# Fitting a nanobody to a STAS domain

This site on a STAS domain-containing protein from Amycolatopsis poses a mixed chemical problem: its strands expose aliphatic and aromatic side chains, bordered by both acidic and basic residues. A binder has to displace water from that surface without leaving polar groups stranded.

Target sequence: MSRPTKGTAVVKANGEVDLGTAPRLWDMLSQRLHGSGTTVIVNLSELEFFGATGVRVLERAQLLAEDRHTLLFVFPGECRSARRMLDLCDREALHVL

Starting nanobody (VHH): QVQLQESGGGLVQPGGSLRLSCAASGFNVSNSNMYWVRQAPGEGREWVSVIMPKGDKKYYADSVKGRFTIARDNVKNTLYLLMDSLKSDDTAVYYCAAIIITEDDNDISLHWGQGTQVTVSS

Backbone model:
């Protein structure tokens, strides 16, 4: 996909992101980050829970995004656990919306 | 209705400077996450610079650090990209983009301008 309007992908996560489900989030993000787009947005707003393992996945995804010259944004929305986890971690590494 | 209109592109010699503008309507630039992306003909897209409202955070791709500056003018509701020390590798169509959080804070909408051509040639 080389058209500008197709350069952005949104990964919307649902349910819970914990130790058991974090690998699924990583698979979703890595697929988009290896794609041809310039921008990936991780939408966490509908999650019921987002734990520390989720932050580790986002940090790995950010490193991959930098390697692929892709811009990664994280949108916690009204997911309180996501907001809390992102506030406790190094926000300089992540582009939090 | 959200609209983004880029302008200020043109032909410039290597080492020259340009200021790109992105006039916004339907939302306030001061409260928005905005960025610039460029695409050379036949090439992939490359993000250039990001400005985020919290903490007035600005980010630049390694290829433009020290040469480009992202800025906004809240009175004119306009985003700028100030480009200095231009090189032939900077030749591309430059697009302005906005990520807008919905009124209920639970979703996002994505908006792109139509682009402005920058050509750096002797």
């Amino acid at each position: 996909m080389s058209r500008p309007t197709k350069g952005t992908a949104v990964v919307k996560a649902n349910g819970e992101v914990d130790l058991g489900t974090a690998p699924r989030l990583w698979d979703m993000l890595s697929q988009r980050l290896h794609g041809s787009g310039t921008t990936v947005i991780v939408n966490l707003s509908e999650l019921e829970f987002f734990g520390a393992t989720g932050v580790r996945v986002l940090e790995r995804a950010q490193l991959l995004a930098e390697d692929r010259h892709t811009l990664l944004f994280v949108f916690p929305g009204e997911c309180r656990s996501a907001r809390r986890m992102l506030d406790l971690c190094d926000r300089e590494a992540l582009h939090v919306l | 209705q959200v609209q983004l209109q880029e302008s200020g592109g043109g032909l410039v010699q290597p080492g020259g400077s340009l200021r790109l503008s992105c006039a916004a309507s339907g939302f306030n630039v001061s409260n928005s996450n905005m960025y610039w992306v460029r695409q050379a003909p036949g090439e992939g897209r490359e993000w250039v610079s990001v400005i985020m409202p919290k903490g007035d955070k600005k980010y630049y791709a390694d290829s433009v650090k020290g040469r480009f500056t992202i800025a906004r003018d809240n009175v004119k509701n306009t985003l700028y990209l100030l480009m200095d020390s231009l090189k032939s590798d900077d030749t591309a169509v430059y697009y302005c983009a906005a990520i807008i959080i919905t009124e209920d804070d639970n979703d996002i909408s994505l908006h792109w301008g139509q682009g402005t051509q920058v050509t750096v040639s002797s």

Every structure and binding outcome here is computed, not measured. Numbering is sequential along each chain, without an antibody scheme.

## Step 1: Met52Thr and Ile101Tyr

With Met52Thr and Ile101Tyr present, the binder's hold is predicted to loosen greatly. In the parent sequence, CDR2's Met52 lies against target Phe73, His95 and Leu97, and CDR3's Ile101 against target Phe75 and Leu97. Threonine may be too short or tyrosine too bulky, but the variant cannot be placed reliably. Neither is kept.

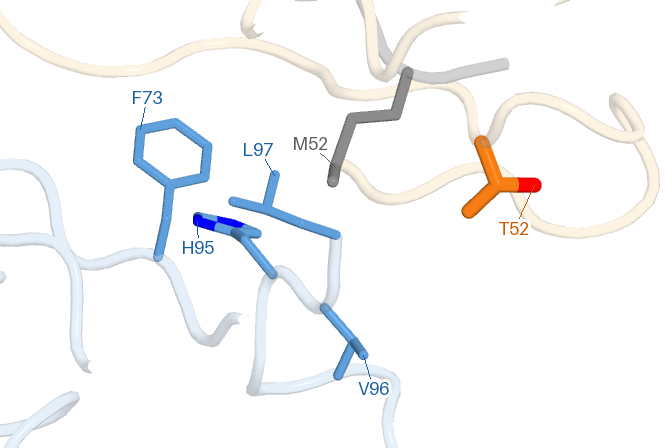
Met52Thr by target Phe73, His95 and Leu97, with the old side chain gray, the new orange and target residues blue. Only one of the repeated predictions is pictured each time, with dashes for its possible hydrogen bonds; only those that persist from model to model count as bonds in the text.

## Step 2: Asn106Ile and Asp107Tyr

Asn106Ile with Asp107Tyr is computed to be strongly unfavorable and is dropped. In CDR3, Asn106 touches target Glu78 and hydrogen-bonds through its backbone to target Ser45, while Asp107 forms a salt bridge with target Lys12. Tyrosine cannot supply that charge, though without a dependable binding geometry the cause stays open.

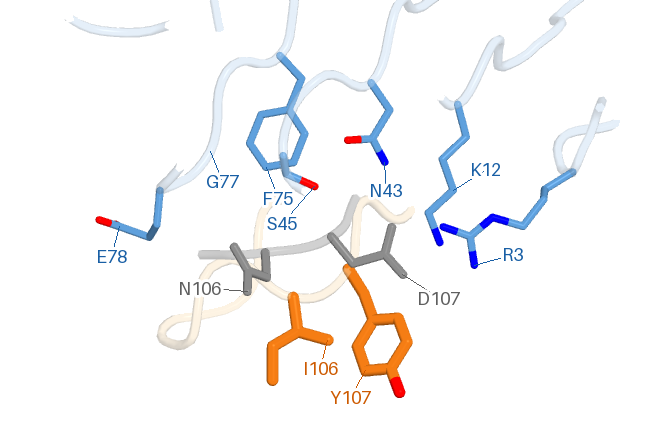
Asn106Ile and Asp107Tyr by target Lys12, Ser45 and Glu78.

## Step 3: Asn106Pro and Asp107Tyr

Predicted binding after Asn106Pro and Asp107Tyr is weaker, so the parent sequence stands. Pro106, which lacks a backbone NH, makes no lasting contact, and Tyr107 gives up the salt bridge to lean on target Phe75. Losing either polar link could explain the result.

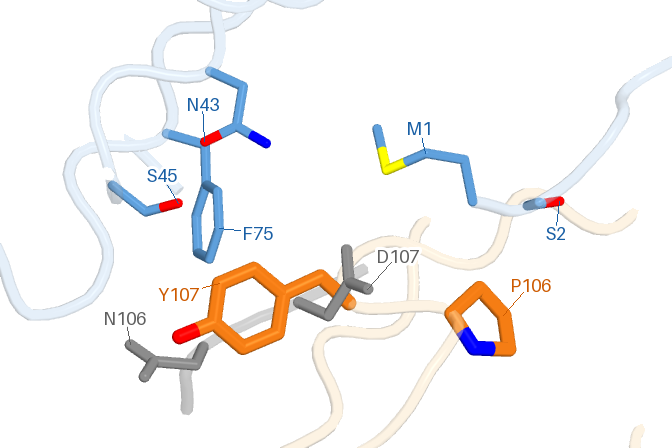
Asn106Pro and Asp107Tyr by target Asn43, Ser45 and Phe75, with the old binder overlaid on the new pose.

## Step 4: Lys57Tyr

With Lys57Tyr, modelled binding suffers, and the mutation is discarded. CDR2's Lys57 sits near the like-charged target Arg91, and tyrosine replaces that apparent repulsion with packing. Elsewhere, Met52 gains target Val96 and Ile99 loses target Ile41. These contacts do not clearly explain the decline.

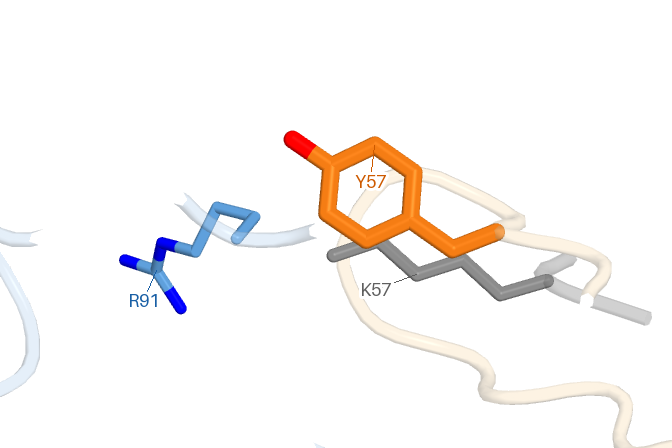
Lys57Tyr beside target Arg91.

## Step 5: Met52Ile, Ile99Gly, Asn106Ser and Ile108Leu

On this prediction, these four mutations would make binding much weaker, and none is kept. Ile99 normally covers target Ile41, Phe73 and Leu97, with Ile108 on target Ile41 and Phe75. Glycine probably leaves a hole over this nonpolar patch, but no trustworthy complex emerges and the blame cannot be divided.

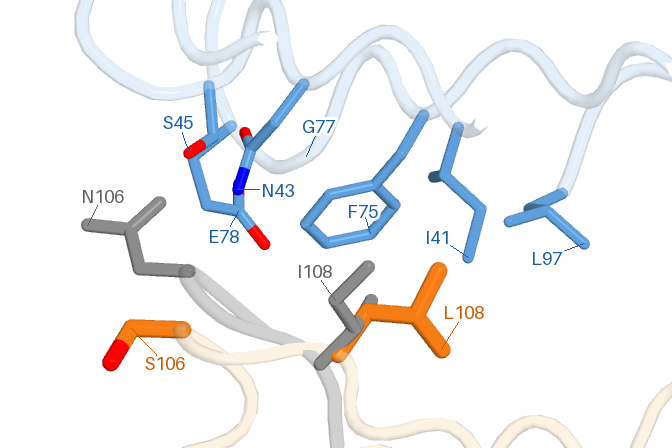
Ile108Leu and Asn106Ser by target Ile41, Ser45 and Phe75, with the variant overlaid on the earlier pose.

## Step 6: Lys57Arg, Asp105His, Asn106Arg and Leu110Val

Provided all four mutations are present, the hold is expected to tighten, and they enter the parent sequence. Arg57 hydrogen-bonds to the backbone of target Val96. His105 still touches target Glu78, Arg106 keeps the backbone bond to target Ser45, and the shorter Val110 only grazes target Thr8 and Ile41.

Removing an acid and adding a base plausibly suits the area around target Glu78, although no single mutation can take the credit.

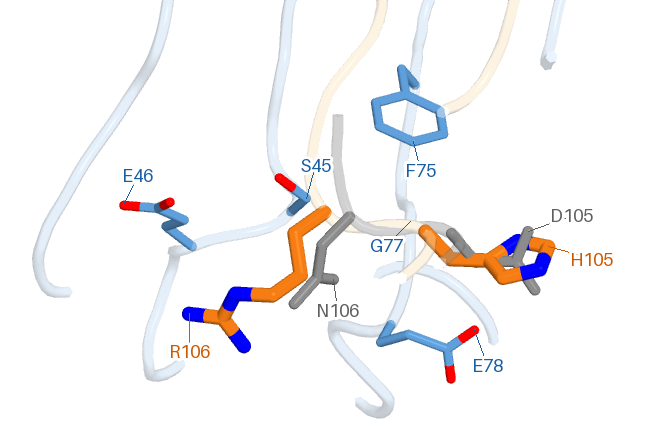
Asn106Arg and Asp105His by target Ser45, Glu46 and Glu78.

## Step 7: Asn33Ala

Asn33Ala is computed to be favorable and is carried forward. CDR1's Asn33 rests on target Leu97, whereas alanine just brushes target Phe73 and Leu97. The gain may come from no longer pressing a polar amide against nonpolar side chains. Binder Lys54 also ceases to sit near target Arg91, possibly easing repulsion.

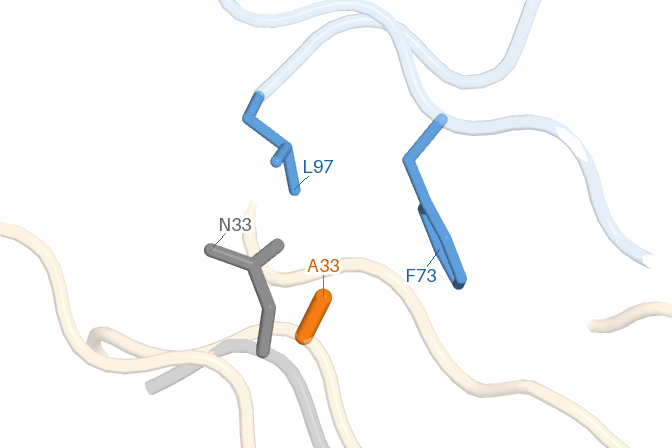
Asn33Ala by target Phe73 and Leu97.

## Step 8: Tyr59Arg and Val110Ile

Modelled binding after Tyr59Arg and Val110Ile is about the same, so neither is adopted. Arg59 stays against target His95 and trades a bond to the target's Glu92 backbone for one to His95 and a salt bridge with target Glu66. Ile110 reaches target Ile41 as well as Thr8. The cost of desolvating arginine may offset the added contacts.

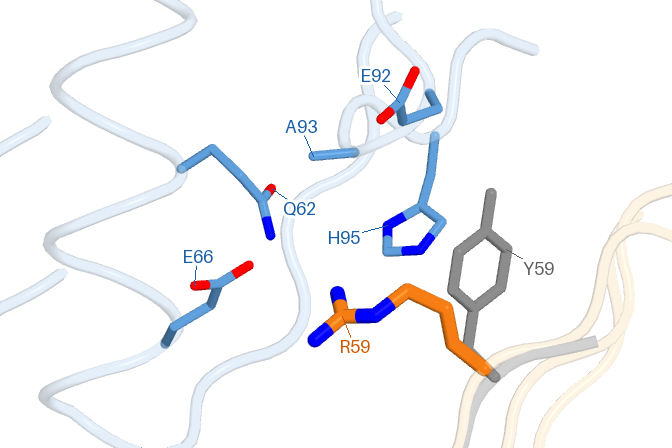
Tyr59Arg by target Glu66, Glu92 and His95.

## Step 9: Gly55Glu and Ile108Val

As for Gly55Glu with Ile108Val, predicted binding improves, and both join the parent sequence. Binder position 55 has no persistent contact before or after, and Val108 covers target Ile41 and Phe75 as isoleucine does. Elsewhere, framework Arg45 gains a backbone hydrogen bond to target Ser36, while Trp47 leaves target Thr70. The binder may settle differently, but local contacts offer no explanation.

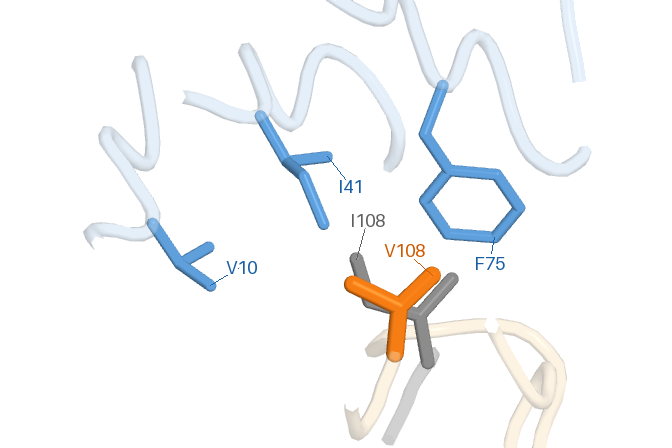
Ile108Val by target Val10, Ile41 and Phe75.

## Step 10: Val50Trp, Ile99Val, Arg106Ser and Val108Gln

By this prediction, these mutations would weaken binding sharply, and all are dropped. Trp50 meets target His95 instead of Phe73, Val99 no longer reaches target Ile41, and Ser106 loses arginine's links to target Asn43, Ser45 and Glu46. Gln108 gains a hydrogen bond to target Asn43 but puts a polar side chain over the hydrophobic patch. Poorer nonpolar packing probably contributes.

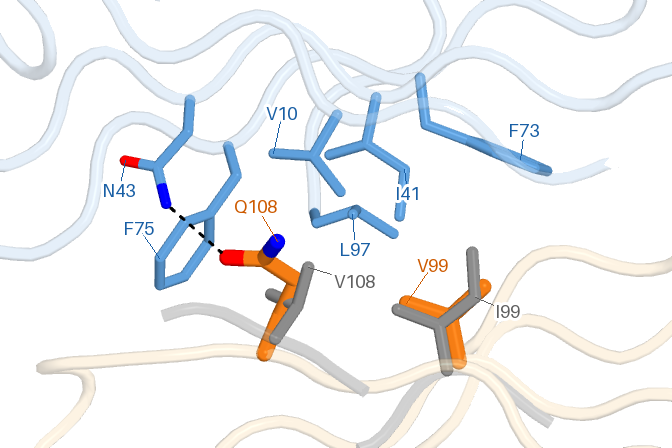
Val108Gln and Ile99Val by target Ile41, Asn43, Phe73 and Phe75.

## Step 11: Tyr59Thr and Arg106Tyr

With Tyr59Thr and Arg106Tyr in place, the predicted hold stays about level, and the parent sequence is retained. Thr59 keeps contact with target His95 and adds a hydrogen bond to it. Tyr106 swaps the salt bridge with target Glu46 for packing on target Glu78, while its backbone still bonds to target Asn43 and Ser45.

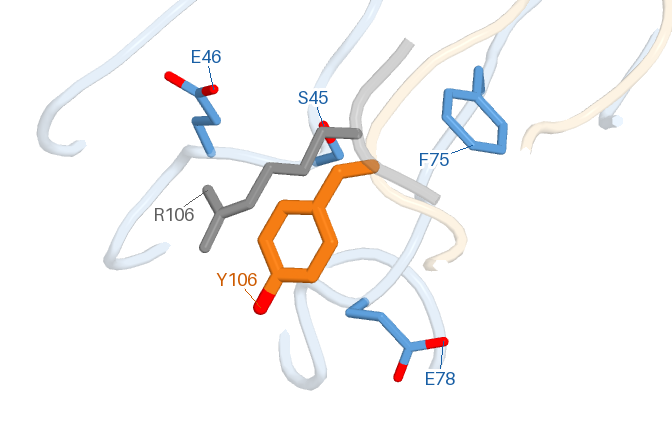
Arg106Tyr by target Ser45, Glu46 and Glu78.

## Step 12: Arg106Met

Arg106Met has essentially no computed effect and is not kept. Methionine lies against target Ser45 and preserves the backbone bonds, but cannot pair with target Glu46. That salt bridge looks dispensable, although a new one between binder Arg57 and target Glu92 could be compensating.

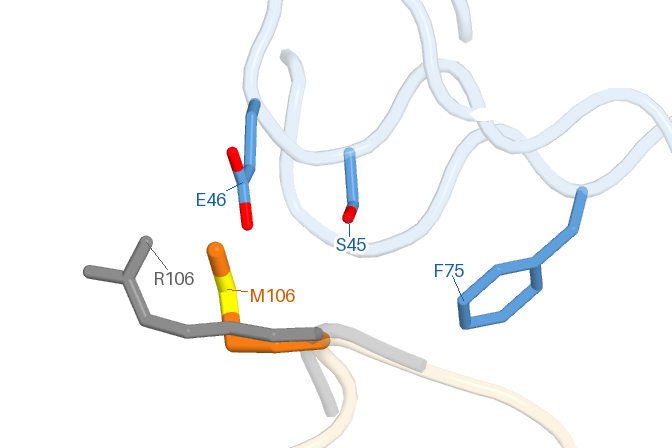
Arg106Met by target Ser45, Glu46 and Phe75.

## Step 13: Arg106Tyr

Expected binding after Arg106Tyr alone is about the same, so arginine stays. The ring rests on target Ser45 and Glu78, and again the salt bridge goes while the backbone bonds survive. This suggests that the main chain matters more here than the charge.

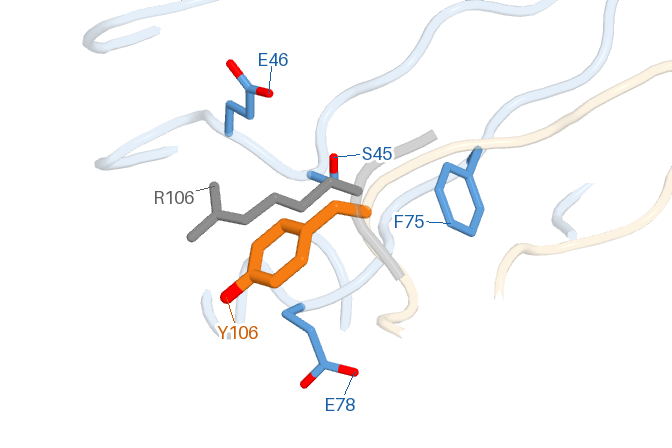
Arg106Tyr by target Ser45, Glu46, Phe75 and Glu78.

## Step 14: Arg57Ile, Tyr59Ala, Asp107Asn and Val108Asp

Under these four mutations, modelled binding suffers badly, and none is retained. They replace the side chains that meet target Arg91, His95, Lys12 and the Ile41/Phe75 pair, respectively. Burying Asp108's charge on nonpolar residues is a reasonable suspect, but the variant finds no convincing placement to check this against.

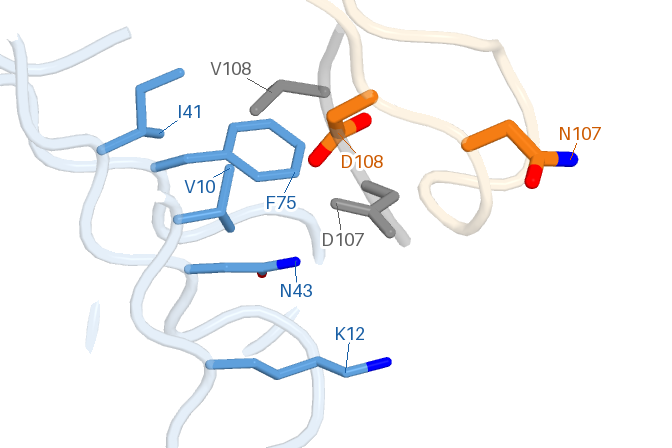
Val108Asp and Asp107Asn by target Lys12, Ile41, Asn43 and Phe75.

## Step 15: Asp107Gln

On this prediction, Asp107Gln would make little difference, and aspartate stays. Its salt bridge with target Lys12 and hydrogen bond to target Asn43 give way to a hydrogen bond with that lysine. A neutral polar partner apparently suffices.

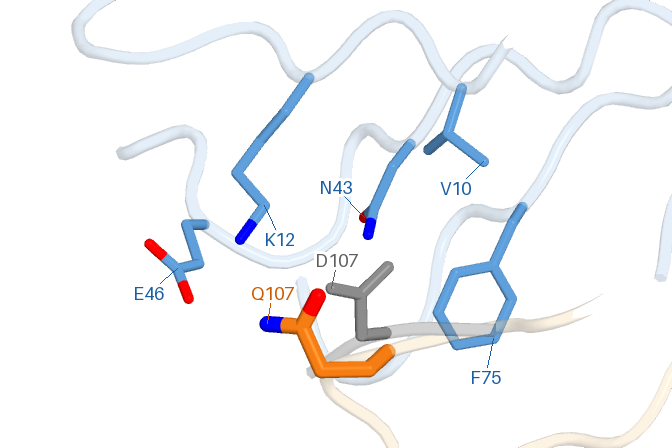
Asp107Gln by target Lys12 and Asn43.

## Step 16: Ser32Asn, His105Gly, Arg106Asn and Val110Asp

With these four mutations present, the hold is expected to stay much the same, leaving the parent sequence unchanged. Binder position 32 remains out of steady contact, Gly105 loses target Glu78, and Asn106 preserves the backbone bonds. Asp110 stays on target Thr8 and adds a hydrogen bond, which may be why a charge is tolerated there.

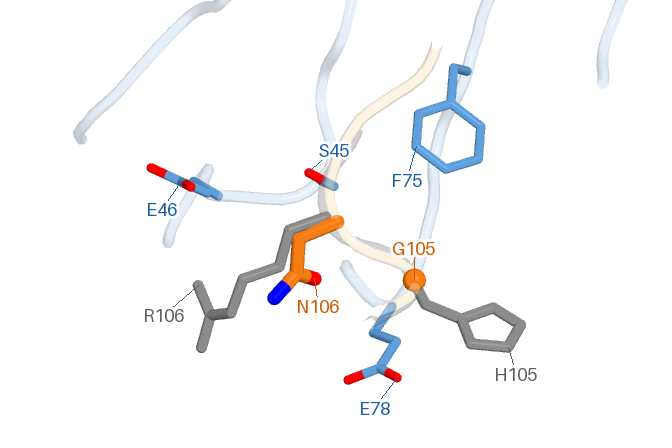
Arg106Asn and His105Gly by target Ser45, Glu46, Phe75 and Glu78.

## What this target wants from a binder

The best design comes from step 9 and is predicted to bind far better than the start, with a confidently modelled interface. It carries Asn33Ala, Gly55Glu, Lys57Arg, Asp105His, Asn106Arg, Ile108Val and Leu110Val.

Final sequence: QVQLQESGGGLVQPGGSLRLSCAASGFNVSNSAMYWVRQAPGEGREWVSVIMPKEDRKYYADSVKGRFTIARDNVKNTLYLLMDSLKSDDTAVYYCAAIIITEDHRDVSVHWGQGTQVTVSS

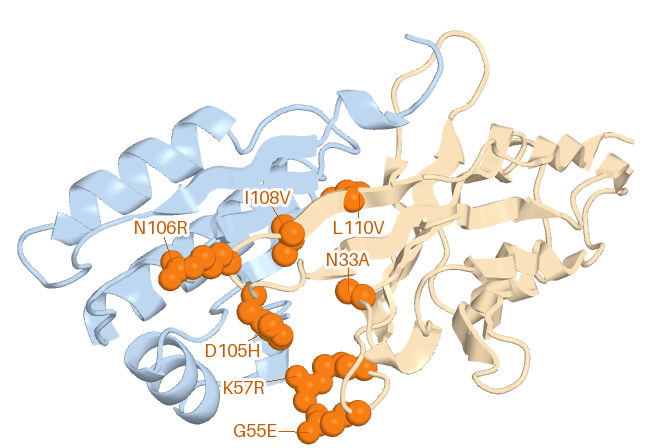
The final complex, with the target pale blue, the binder pale orange and side chains that differ from the start as orange spheres.

The predictions favor a fitted hydrophobic center. Binder Tyr35, Val50 and Met52 together cover target Leu71, Phe73 and His95, while binder Ile99, Ile101 and Val108 cover target Ile41, Phe75 and Leu97. Beside this center, binder position 33 prefers alanine to asparagine.

At the rim, they favor a residue 106 that keeps its backbone bonds to target Asn43 and Ser45, as arginine, methionine, tyrosine and asparagine do. Position 107 suits a hydrogen-bond acceptor for target Lys12. Arginine at 57 belongs to an improving combination, and positions 59, 105 and 110 appear permissive.

Avoid tyrosine at binder position 57. On the less direct evidence of combined mutations, also avoid proline at 106, tyrosine at 107, shrinking 52 or 99, large rings at 50 or 101, and polar or charged groups at 108. An extra salt bridge at the rim does not reliably improve predicted binding.